A histidine sits at the heart of this site, gripped by both its backbone and its side chain in the starting model. It belongs to the target, a zinc-binding Pro-Ala-Ala-Arg (PAAR) domain protein from Pseudomonadota that is involved in type VI secretion. The binder is an antibody Fv. All structures and binding effects described here are computed, not measured at the bench.

Target sequence: MSKPLIIVGDSHSHGGNVLNSSADMDIGGKLVACEGDEALCHVHGLTKIGAATSNITCGGRRVACDGDRLACGAVLKASQDAVDCF

Starting design: VH: EVQLVQSGAEVKKPGASVKVSCKASGYTFTLRAIHWVRQAPGQGLEWIGGILALGDVTKYRQKFQGRVTMTADTSTSTVYMELSSLRSEDTAVYYCARLRMKYSYGSGGENESVWGQGTLVTVSS VL: DVQVTQSPSSLSASVGDRVTITCRSSQSLDYEDYGEGMSWYLHKPGKAPQLLIYEGSNRASGVPDRFSGSGSGTDFTLTISSLQPEDFATYYCMQDDDLPLTFGQGTKVEIK

Structure prediction before any mutation:
Amino acid sequence: MSKPLIIVGDSHSHGGNVLNSSADMDIGGKLVACEGDEALCHVHGLTKIGAATSNITCGGRRVACDGDRLACGAVLKASQDAVDCF
Amino acid sequence: EVQLVQSGAEVKKPGASVKVSCKASGYTFTLRAIHWVRQAPGQGLEWIGGILALGDVTKYRQKFQGRVTMTADTSTSTVYMELSSLRSEDTAVYYCARLRMKYSYGSGGENESVWGQGTLVTVSS
Amino acid sequence: DVQVTQSPSSLSASVGDRVTITCRSSQSLDYEDYGEGMSWYLHKPGKAPQLLIYEGSNRASGVPDRFSGSGSGTDFTLTISSLQPEDFATYYCMQDDDLPLTFGQGTKVEIK
């Protein structure tokens, strides 16, 4: 099954959200998030998106999908379902 | 070396407050959450709450809500946990801790679990 | 809140024994799209807790190979494959998948 893309502001299982992205692609005015982008974790502190699993790249980095992990181990949760990374 | 060093033991009367400090060193203080955990005599470990200077985040276990306040002083890299309206049940060793991350963010050593040495708080009449 | 139930509460074993401690969470910590949020700590009187296992099965830095963590979903196990004299301690599991952080009740391991 395909999985939705992650955008800036999306939450994750540890509490907190993706903070920013250097990508030039957006969904509804929010930038898509890629591996290495920063996130806030309420349990661990400043962290980043780990290795993303999609086959989509933007600016040379893989775009993150629902279920991809942060470096702290948290699991990303997509807030949108219009665009998938399948 | 990453360290968390806590203030010394306290003896308090019921109804008083206690403020325990936890000074961090060896890493960028504002970027990692600090958690407070206690152990009362004969009891297990209990999470009290946590604080993260980045984003001004504090979270408290519901049973302590209204009695606990956590603050951070970024100029001294120190977190404080203040517990008010003390009761005999609050007698415990209080620990501050920085939790392990799965993968390093930045330098490798910054993701390790680090605990303070513990602070005994005794509440007695 | 995620409740964590640990068993047994205590055990006695001899040096060289295989020891197994279990924790069960009130909700899955290992969803298909989510990670495993269970850690294991060793705690000795007068010392700070020491992390042994994080994220269900990963050994913390410097932890001997005799310690292993396993399990998924709601059921997690810490195994000490050959108990050593220095392993006399109380062991706690902790979930960090959701706040509040919650610990198991602890397992006191006594060496015969």

Binder residues carry H: for the heavy chain or L: for the light chain, and target residues have no prefix. Numbering runs sequentially along each chain, not by an antibody scheme.

The histidine is His44. At the start, CDR-H1 hydrogen bonds along the target backbone from Val43 to Leu46, CDR-H2 covers Leu40 and His42, and CDR-H3 reaches from His44 to the loop holding Ala71 and Cys72. The light chain meets Val43 and Arg69.

What happens when H:Tyr103Leu in CDR-H3 is paired with L:Tyr34Pro in CDR-L1? Predicted affinity falls sharply. H:Tyr103 rests against Ala71 and shares a backbone hydrogen bond with it, while L:Tyr34 only grazes Arg69. The mutant cannot be placed reliably on the target. Losing an aromatic ring or constraining a loop with proline could each be responsible. The starting design remains the current lead.

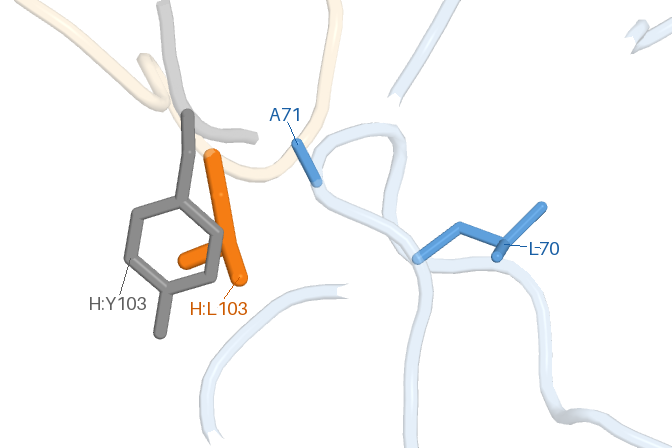
H:Tyr103Leu beside Leu70 and Ala71, with the old side chain in gray, the new one in orange and target residues in blue. In every panel, a dashed line is a polar contact in that particular model; the discussion ignores those that don't recur across predictions.

How does H:Ala33Gln in CDR-H1 fare? It is strongly disfavored by the calculation. The alanine lies against His44, and their backbones are hydrogen bonded. With glutamine, no dependable binding arrangement emerges, which suggests that a long polar side chain fits poorly so close to the target backbone.

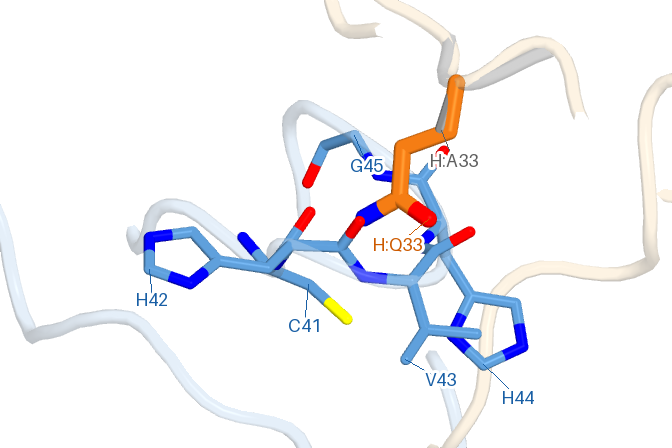
H:Ala33Gln laid onto the earlier design's pose, with target residues Cys41 through Gly45.

What about H:Leu31Asp, in the same loop? Predicted affinity rises, and this mutant becomes the current lead. Like leucine, aspartate touches Leu46 and forms a backbone hydrogen bond with it, so the contacts do not explain the gain. They do show that this position can hold Leu46 without a large hydrophobic side chain.

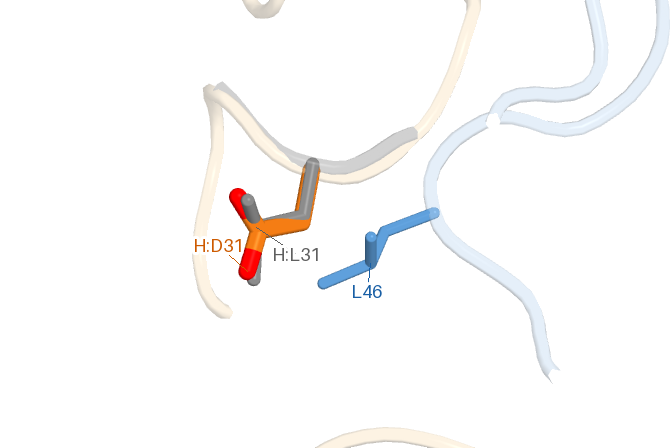
H:Leu31Asp next to the target's Leu46.

Does combining H:Met101Gln in CDR-H3 with L:Leu99Ile in CDR-L3 help or hurt? The modelled interface deteriorates greatly. Yet glutamine still meets His44 and Cys72, isoleucine still meets Val43, and L:Leu101 now reaches Val43 too. Keeping the same partners need not mean keeping the same fit: a polar amide may replace methionine's thioether poorly, and isoleucine branches differently from leucine. This mutant cannot separate the two effects.

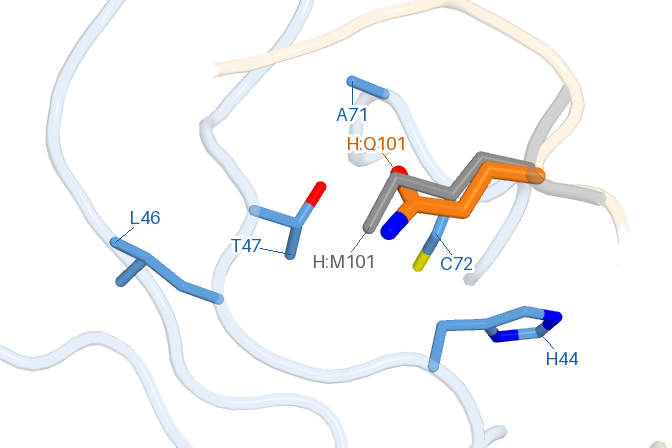
H:Met101Gln among His44, Leu46, Thr47, Ala71 and Cys72.

And if the only edit is H:Met101Asp? This is predicted to impair binding severely. Methionine lies against His44 and Cys72, whereas the aspartate mutant has no trustworthy pose. A short, charged side chain probably cannot span the same space, and burying it would mean stripping away tightly held water.

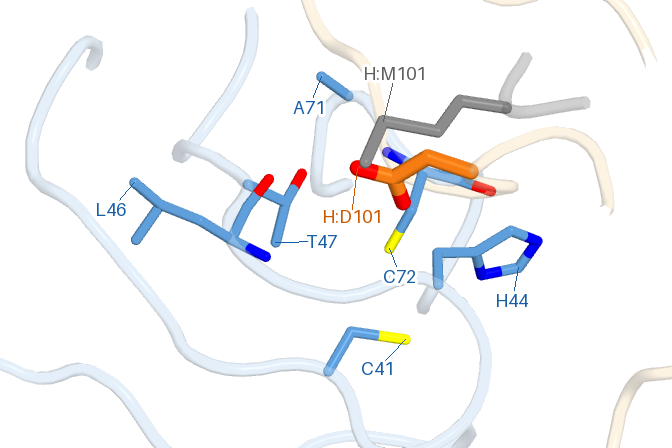
H:Met101Asp laid onto the earlier design's pose, near His44, Thr47, Ala71 and Cys72.

What comes of H:Leu52Ile in CDR-H2 together with H:Arg100Lys in CDR-H3? Predicted affinity is essentially unchanged, and neither edit is kept. Isoleucine retains Gly45 but trades Leu40 for His42, while lysine makes a backbone hydrogen bond to His44, which arginine only brushed.

Elsewhere, H:Tyr105 gains contact with Ala71 but loses its hydrogen bond to Glu38, and L:Tyr34 settles against Arg69. H:Leu54 leaves Leu40, and H:Val57 leaves His42. The gains and losses appear to cancel.

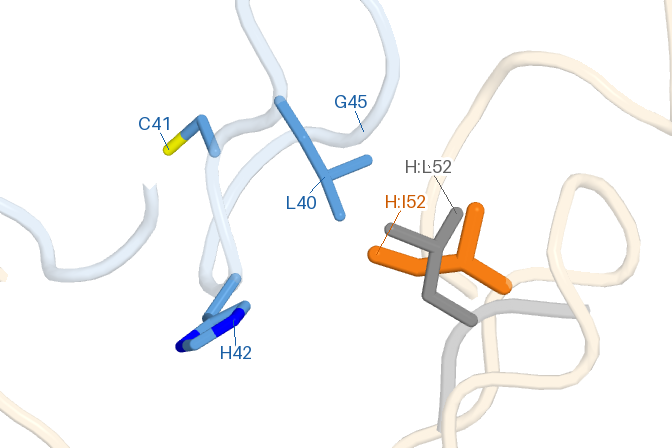
H:Leu52Ile with Leu40, Cys41, His42 and Gly45.

How does the design respond to H:Ala33Val in CDR-H1 plus L:Tyr31Glu in CDR-L1? The modelled interface improves, and both edits join H:Leu31Asp in the current lead. Valine preserves the packing and backbone hydrogen bond with His44 and adds contact with Val43. The light-chain tyrosine had touched Val75, but glutamate finds no steady partner. A compact hydrophobic group at H:33 plausibly fills space where glutamine could not fit, although either edit may contribute to the gain.

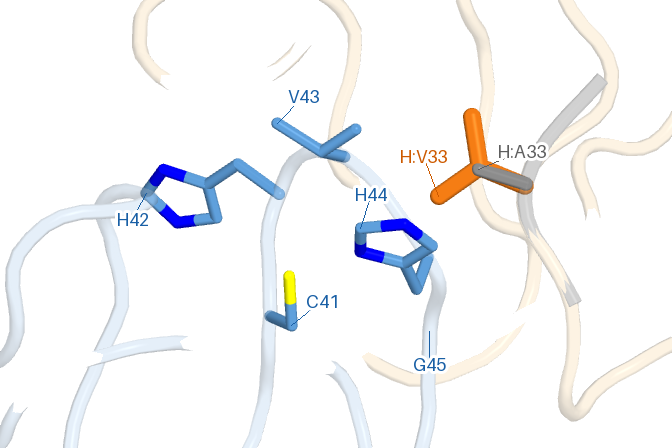
H:Ala33Val beside target residues Cys41 through Gly45, including Val43 and His44.

Where do H:Asp31Arg and H:Met101Leu take the design? Predicted affinity drops steeply. In the current lead, the aspartate holds Leu46, and the methionine nestles among His44, Thr47 and Cys72. The mutant yields no reliable complex. Reversing the charge at H:31 may be costly, or branched leucine may not follow methionine's flexible path, or both.

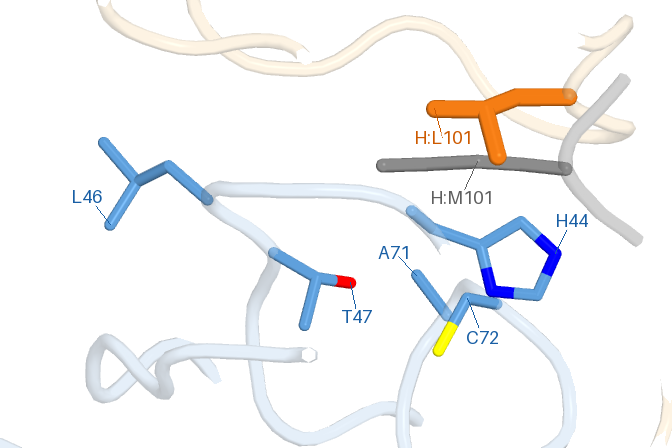
H:Met101Leu surrounded by His44, Leu46, Thr47, Ala71 and Cys72.

What does L:Asp97Tyr do in CDR-L3? It is disfavored by the calculation. Tyrosine, like aspartate, only skims Ser13 and His14, and the changes appear elsewhere. L:Glu31 gains a hydrogen bond to His14 and contact with Gly73, and L:Glu32 meets Arg69. However, H:Met101 loses Thr47, and H:Tyr103 loses its backbone hydrogen bond with Ala71. The new light-chain contacts seem not to repay a looser CDR-H3.

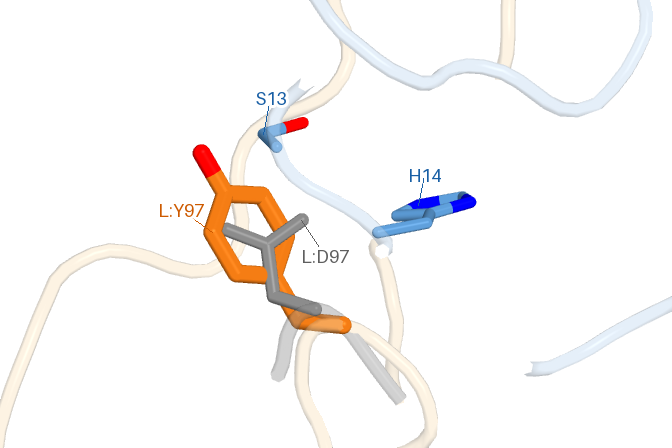
L:Asp97Tyr near the target's Ser13 and His14.

What is the effect of H:Leu52Tyr in CDR-H2 with L:Asp96Val in CDR-L3? The pair is predicted to impair binding greatly. H:Leu52 normally sits against Leu40 and Gly45, while L:Asp96 makes only glancing contact with His14, Val43 and His44. The mutant's position on the target is uncertain. Tyrosine may be too bulky for the leucine's place, but the loss of the aspartate could also matter.

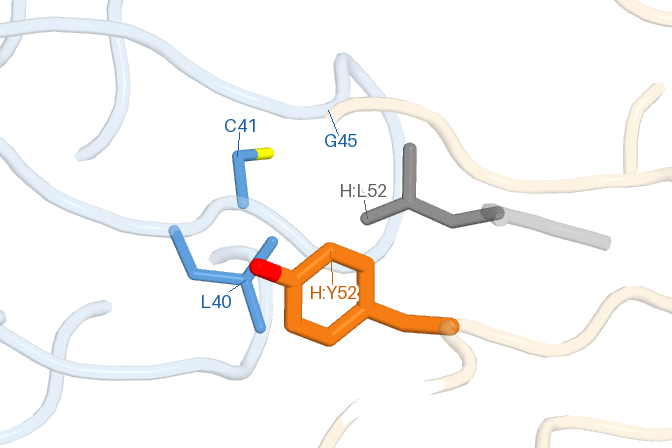
H:Leu52Tyr alongside Leu40, Cys41 and Gly45.

How does H:Val57Thr in CDR-H2 compare with the current lead? Predicted affinity falls. Valine leans on His42, whereas threonine has no lasting target contact, and nearby H:Leu54 loses Leu40. Threonine has nearly the same shape, with a hydroxyl in place of a methyl, so the position appears to prefer a nonpolar surface.

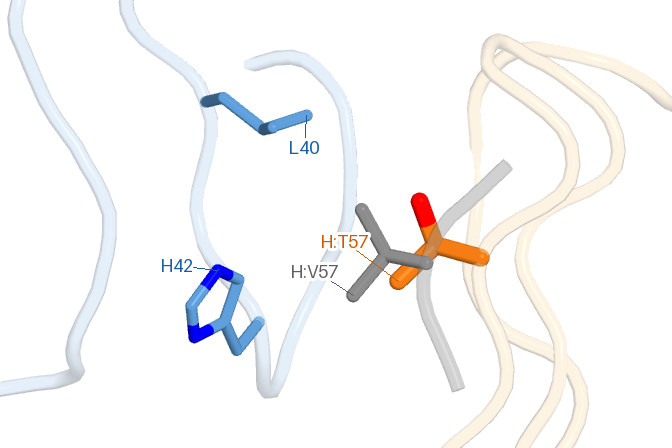
H:Val57Thr with the target's Leu40 and His42.

What if H:Val33Ala is combined with H:Lys102Arg in CDR-H3? The modelled interface deteriorates sharply. Alanine keeps its hold on His44 but gives up Val43. Arginine exchanges lysine's contact with Gly73 for a backbone hydrogen bond with Ala71, and still puts a positive charge near Arg69. The result fits a useful role for H:Val33, without isolating it from the effect of arginine.

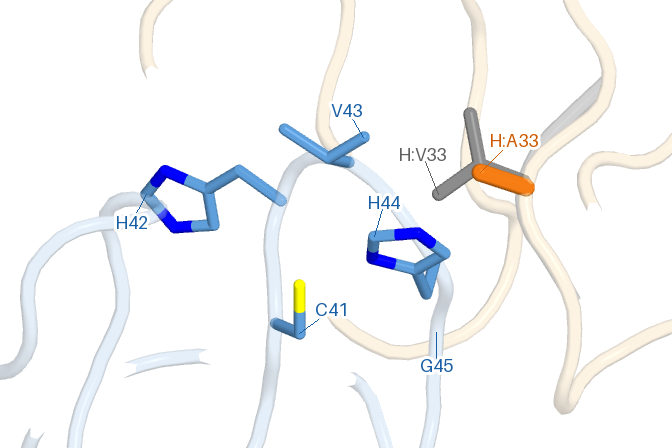
H:Val33Ala beside the target stretch from Cys41 to Gly45.

Which way does L:Gly35Pro in CDR-L1 move the prediction? It is predicted to impair binding. Glycine lightly touches Arg69, proline makes no steady contact, and H:Tyr105 comes away from Thr47 and Lys48. Proline restricts the backbone and lacks an amide hydrogen, so it may reshape this loop and disturb CDR-H3 indirectly.

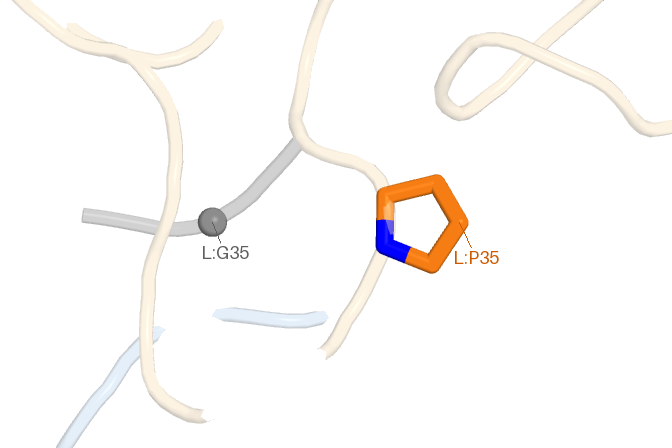
L:Gly35Pro with the old binder laid onto the new pose and no target residue close enough to be drawn.

What follows from H:Val57Ala in CDR-H2? Predicted affinity falls a long way. Alanine scarcely reaches His42, against which valine rests. Together with the threonine mutant, this suggests that H:57 needs both nonpolar character and enough bulk to meet the histidine.

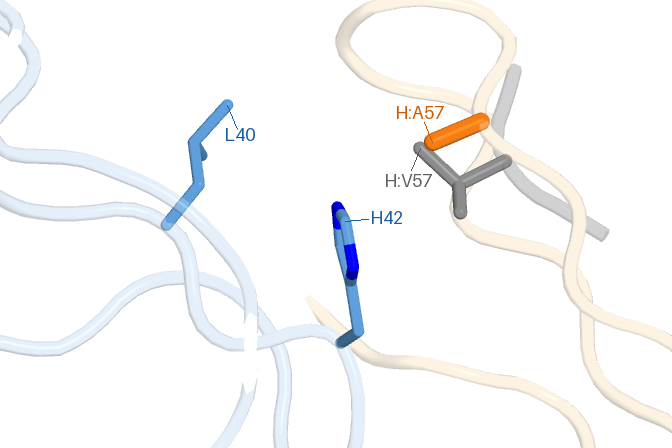
H:Val57Ala near Leu40 and His42.

How does L:Leu99Ile in CDR-L3 behave on its own? The modelled interface deteriorates. In the current lead, leucine touches both His42 and Val43. Isoleucine keeps only Val43, and an added contact between L:Leu101 and Val43 apparently does not compensate. The position of the branch seems to matter. The larger loss when this edit came with H:Met101Gln hints that glutamine carried its own cost, though that mutant came from an earlier lead.

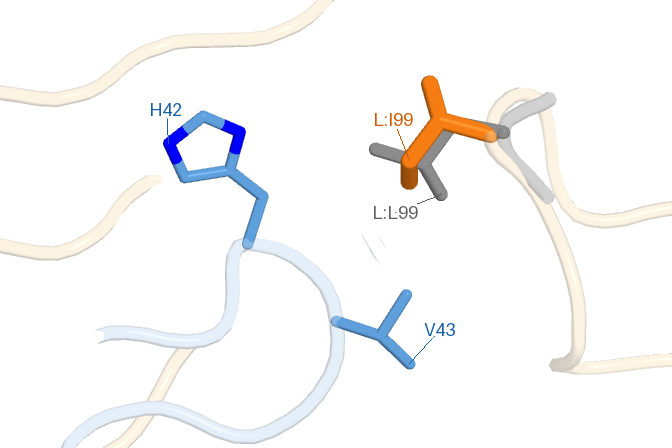
L:Leu99Ile beside His42 and Val43.

What results from H:His35Phe in CDR-H1 alongside H:Leu52Tyr? The calculation strongly disfavors this mutant. H:His35 touches Val43 and hydrogen bonds to its backbone, a bond that phenylalanine's side chain cannot make. H:Leu52 covers Leu40 and Gly45. No convincing pose emerges, as with the other mutant containing H:Leu52Tyr. That casts suspicion on the tyrosine, but neither mutant tests it alone.

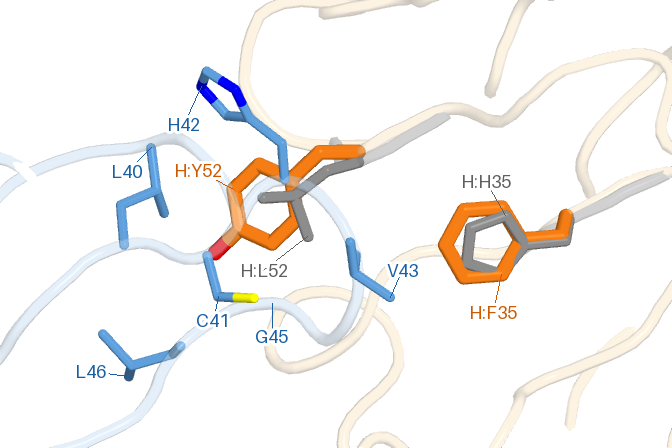
H:Leu52Tyr and H:His35Phe laid onto the earlier design's pose, with Leu40, His42, Val43, Gly45 and Leu46.

What does H:Lys102Pro do in CDR-H3? It is predicted to improve binding, and the mutant becomes the current lead. Lysine touches Gly73 but holds its positive charge close to Arg69. Proline carries no charge and lies against Cys72. H:Tyr103 picks up Gly73, and L:Gly35 gains a backbone hydrogen bond to Arg69, while H:Tyr105 loses Thr47. Relief of charge repulsion is a plausible reason, consistent with the poor showing of the mutant that had arginine here. Proline may also steady the loop.

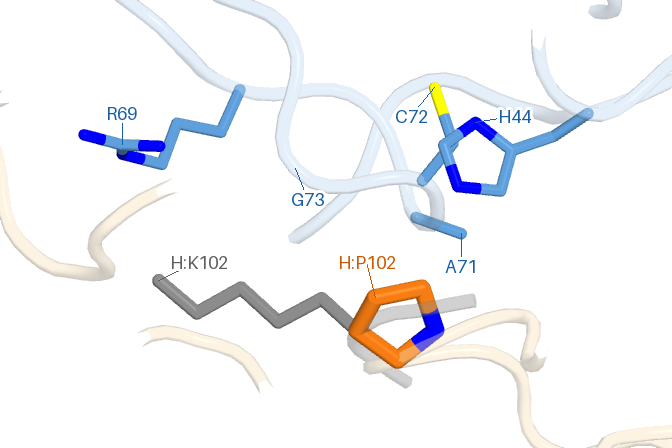
H:Lys102Pro with His44, Arg69, Ala71, Cys72 and Gly73.

This mutant is the best design overall. It carries H:Leu31Asp, H:Ala33Val, H:Lys102Pro and L:Tyr31Glu, its interface is modelled with confidence, and the calculation favors it over the start by a wide margin.

Final design: VH: EVQLVQSGAEVKKPGASVKVSCKASGYTFTDRVIHWVRQAPGQGLEWIGGILALGDVTKYRQKFQGRVTMTADTSTSTVYMELSSLRSEDTAVYYCARLRMPYSYGSGGENESVWGQGTLVTVSS VL: DVQVTQSPSSLSASVGDRVTITCRSSQSLDEEDYGEGMSWYLHKPGKAPQLLIYEGSNRASGVPDRFSGSGSGTDFTLTISSLQPEDFATYYCMQDDDLPLTFGQGTKVEIK

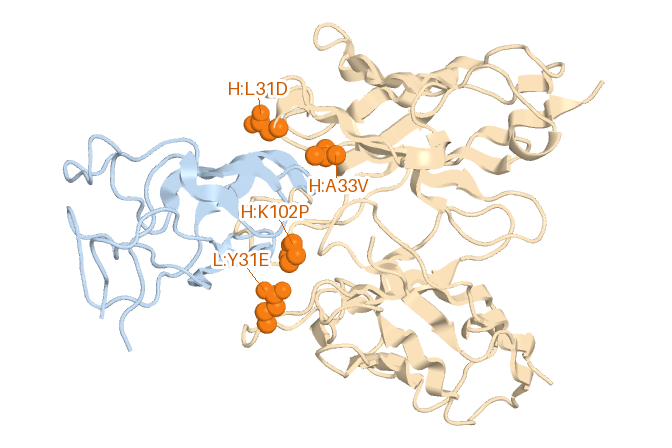
The whole final complex, with the target in pale blue, the binder in pale orange and side chains that differ from the start as orange spheres.

For this target, the predictions favor a binder that hydrogen bonds to the backbone of Val43, His44 and Leu46, as H:Asp31, H:Arg32, H:Val33 and H:His35 do, and surrounds that stretch with closely fitted nonpolar side chains. Compact valine appears to suit H:33, against Val43 and His44. Valine at H:57 and leucine at L:99 cover His42, and leucines at H:52 and H:54 cover Leu40. In CDR-H3, the favored arrangement has flexible methionine at H:101 bridging His44 and Cys72, uncharged proline at H:102, and tyrosine at H:103 holding Ala71. Glycine at L:35 offers its backbone to Arg69.

The predictions disfavor a positive charge at H:102 near Arg69, a long polar side chain at H:33, aspartate at H:101, a smaller or more polar residue at H:57, isoleucine at L:99, tyrosine at L:97 and proline at L:35. Other replacements for H:Met101, tyrosine at H:52 and phenylalanine at H:35 also look risky, though that evidence comes only from paired edits. Above all, the predictions favor preserving the snug fit around His42, Val43, His44 and the Ala71 loop over collecting extra contacts at the rim.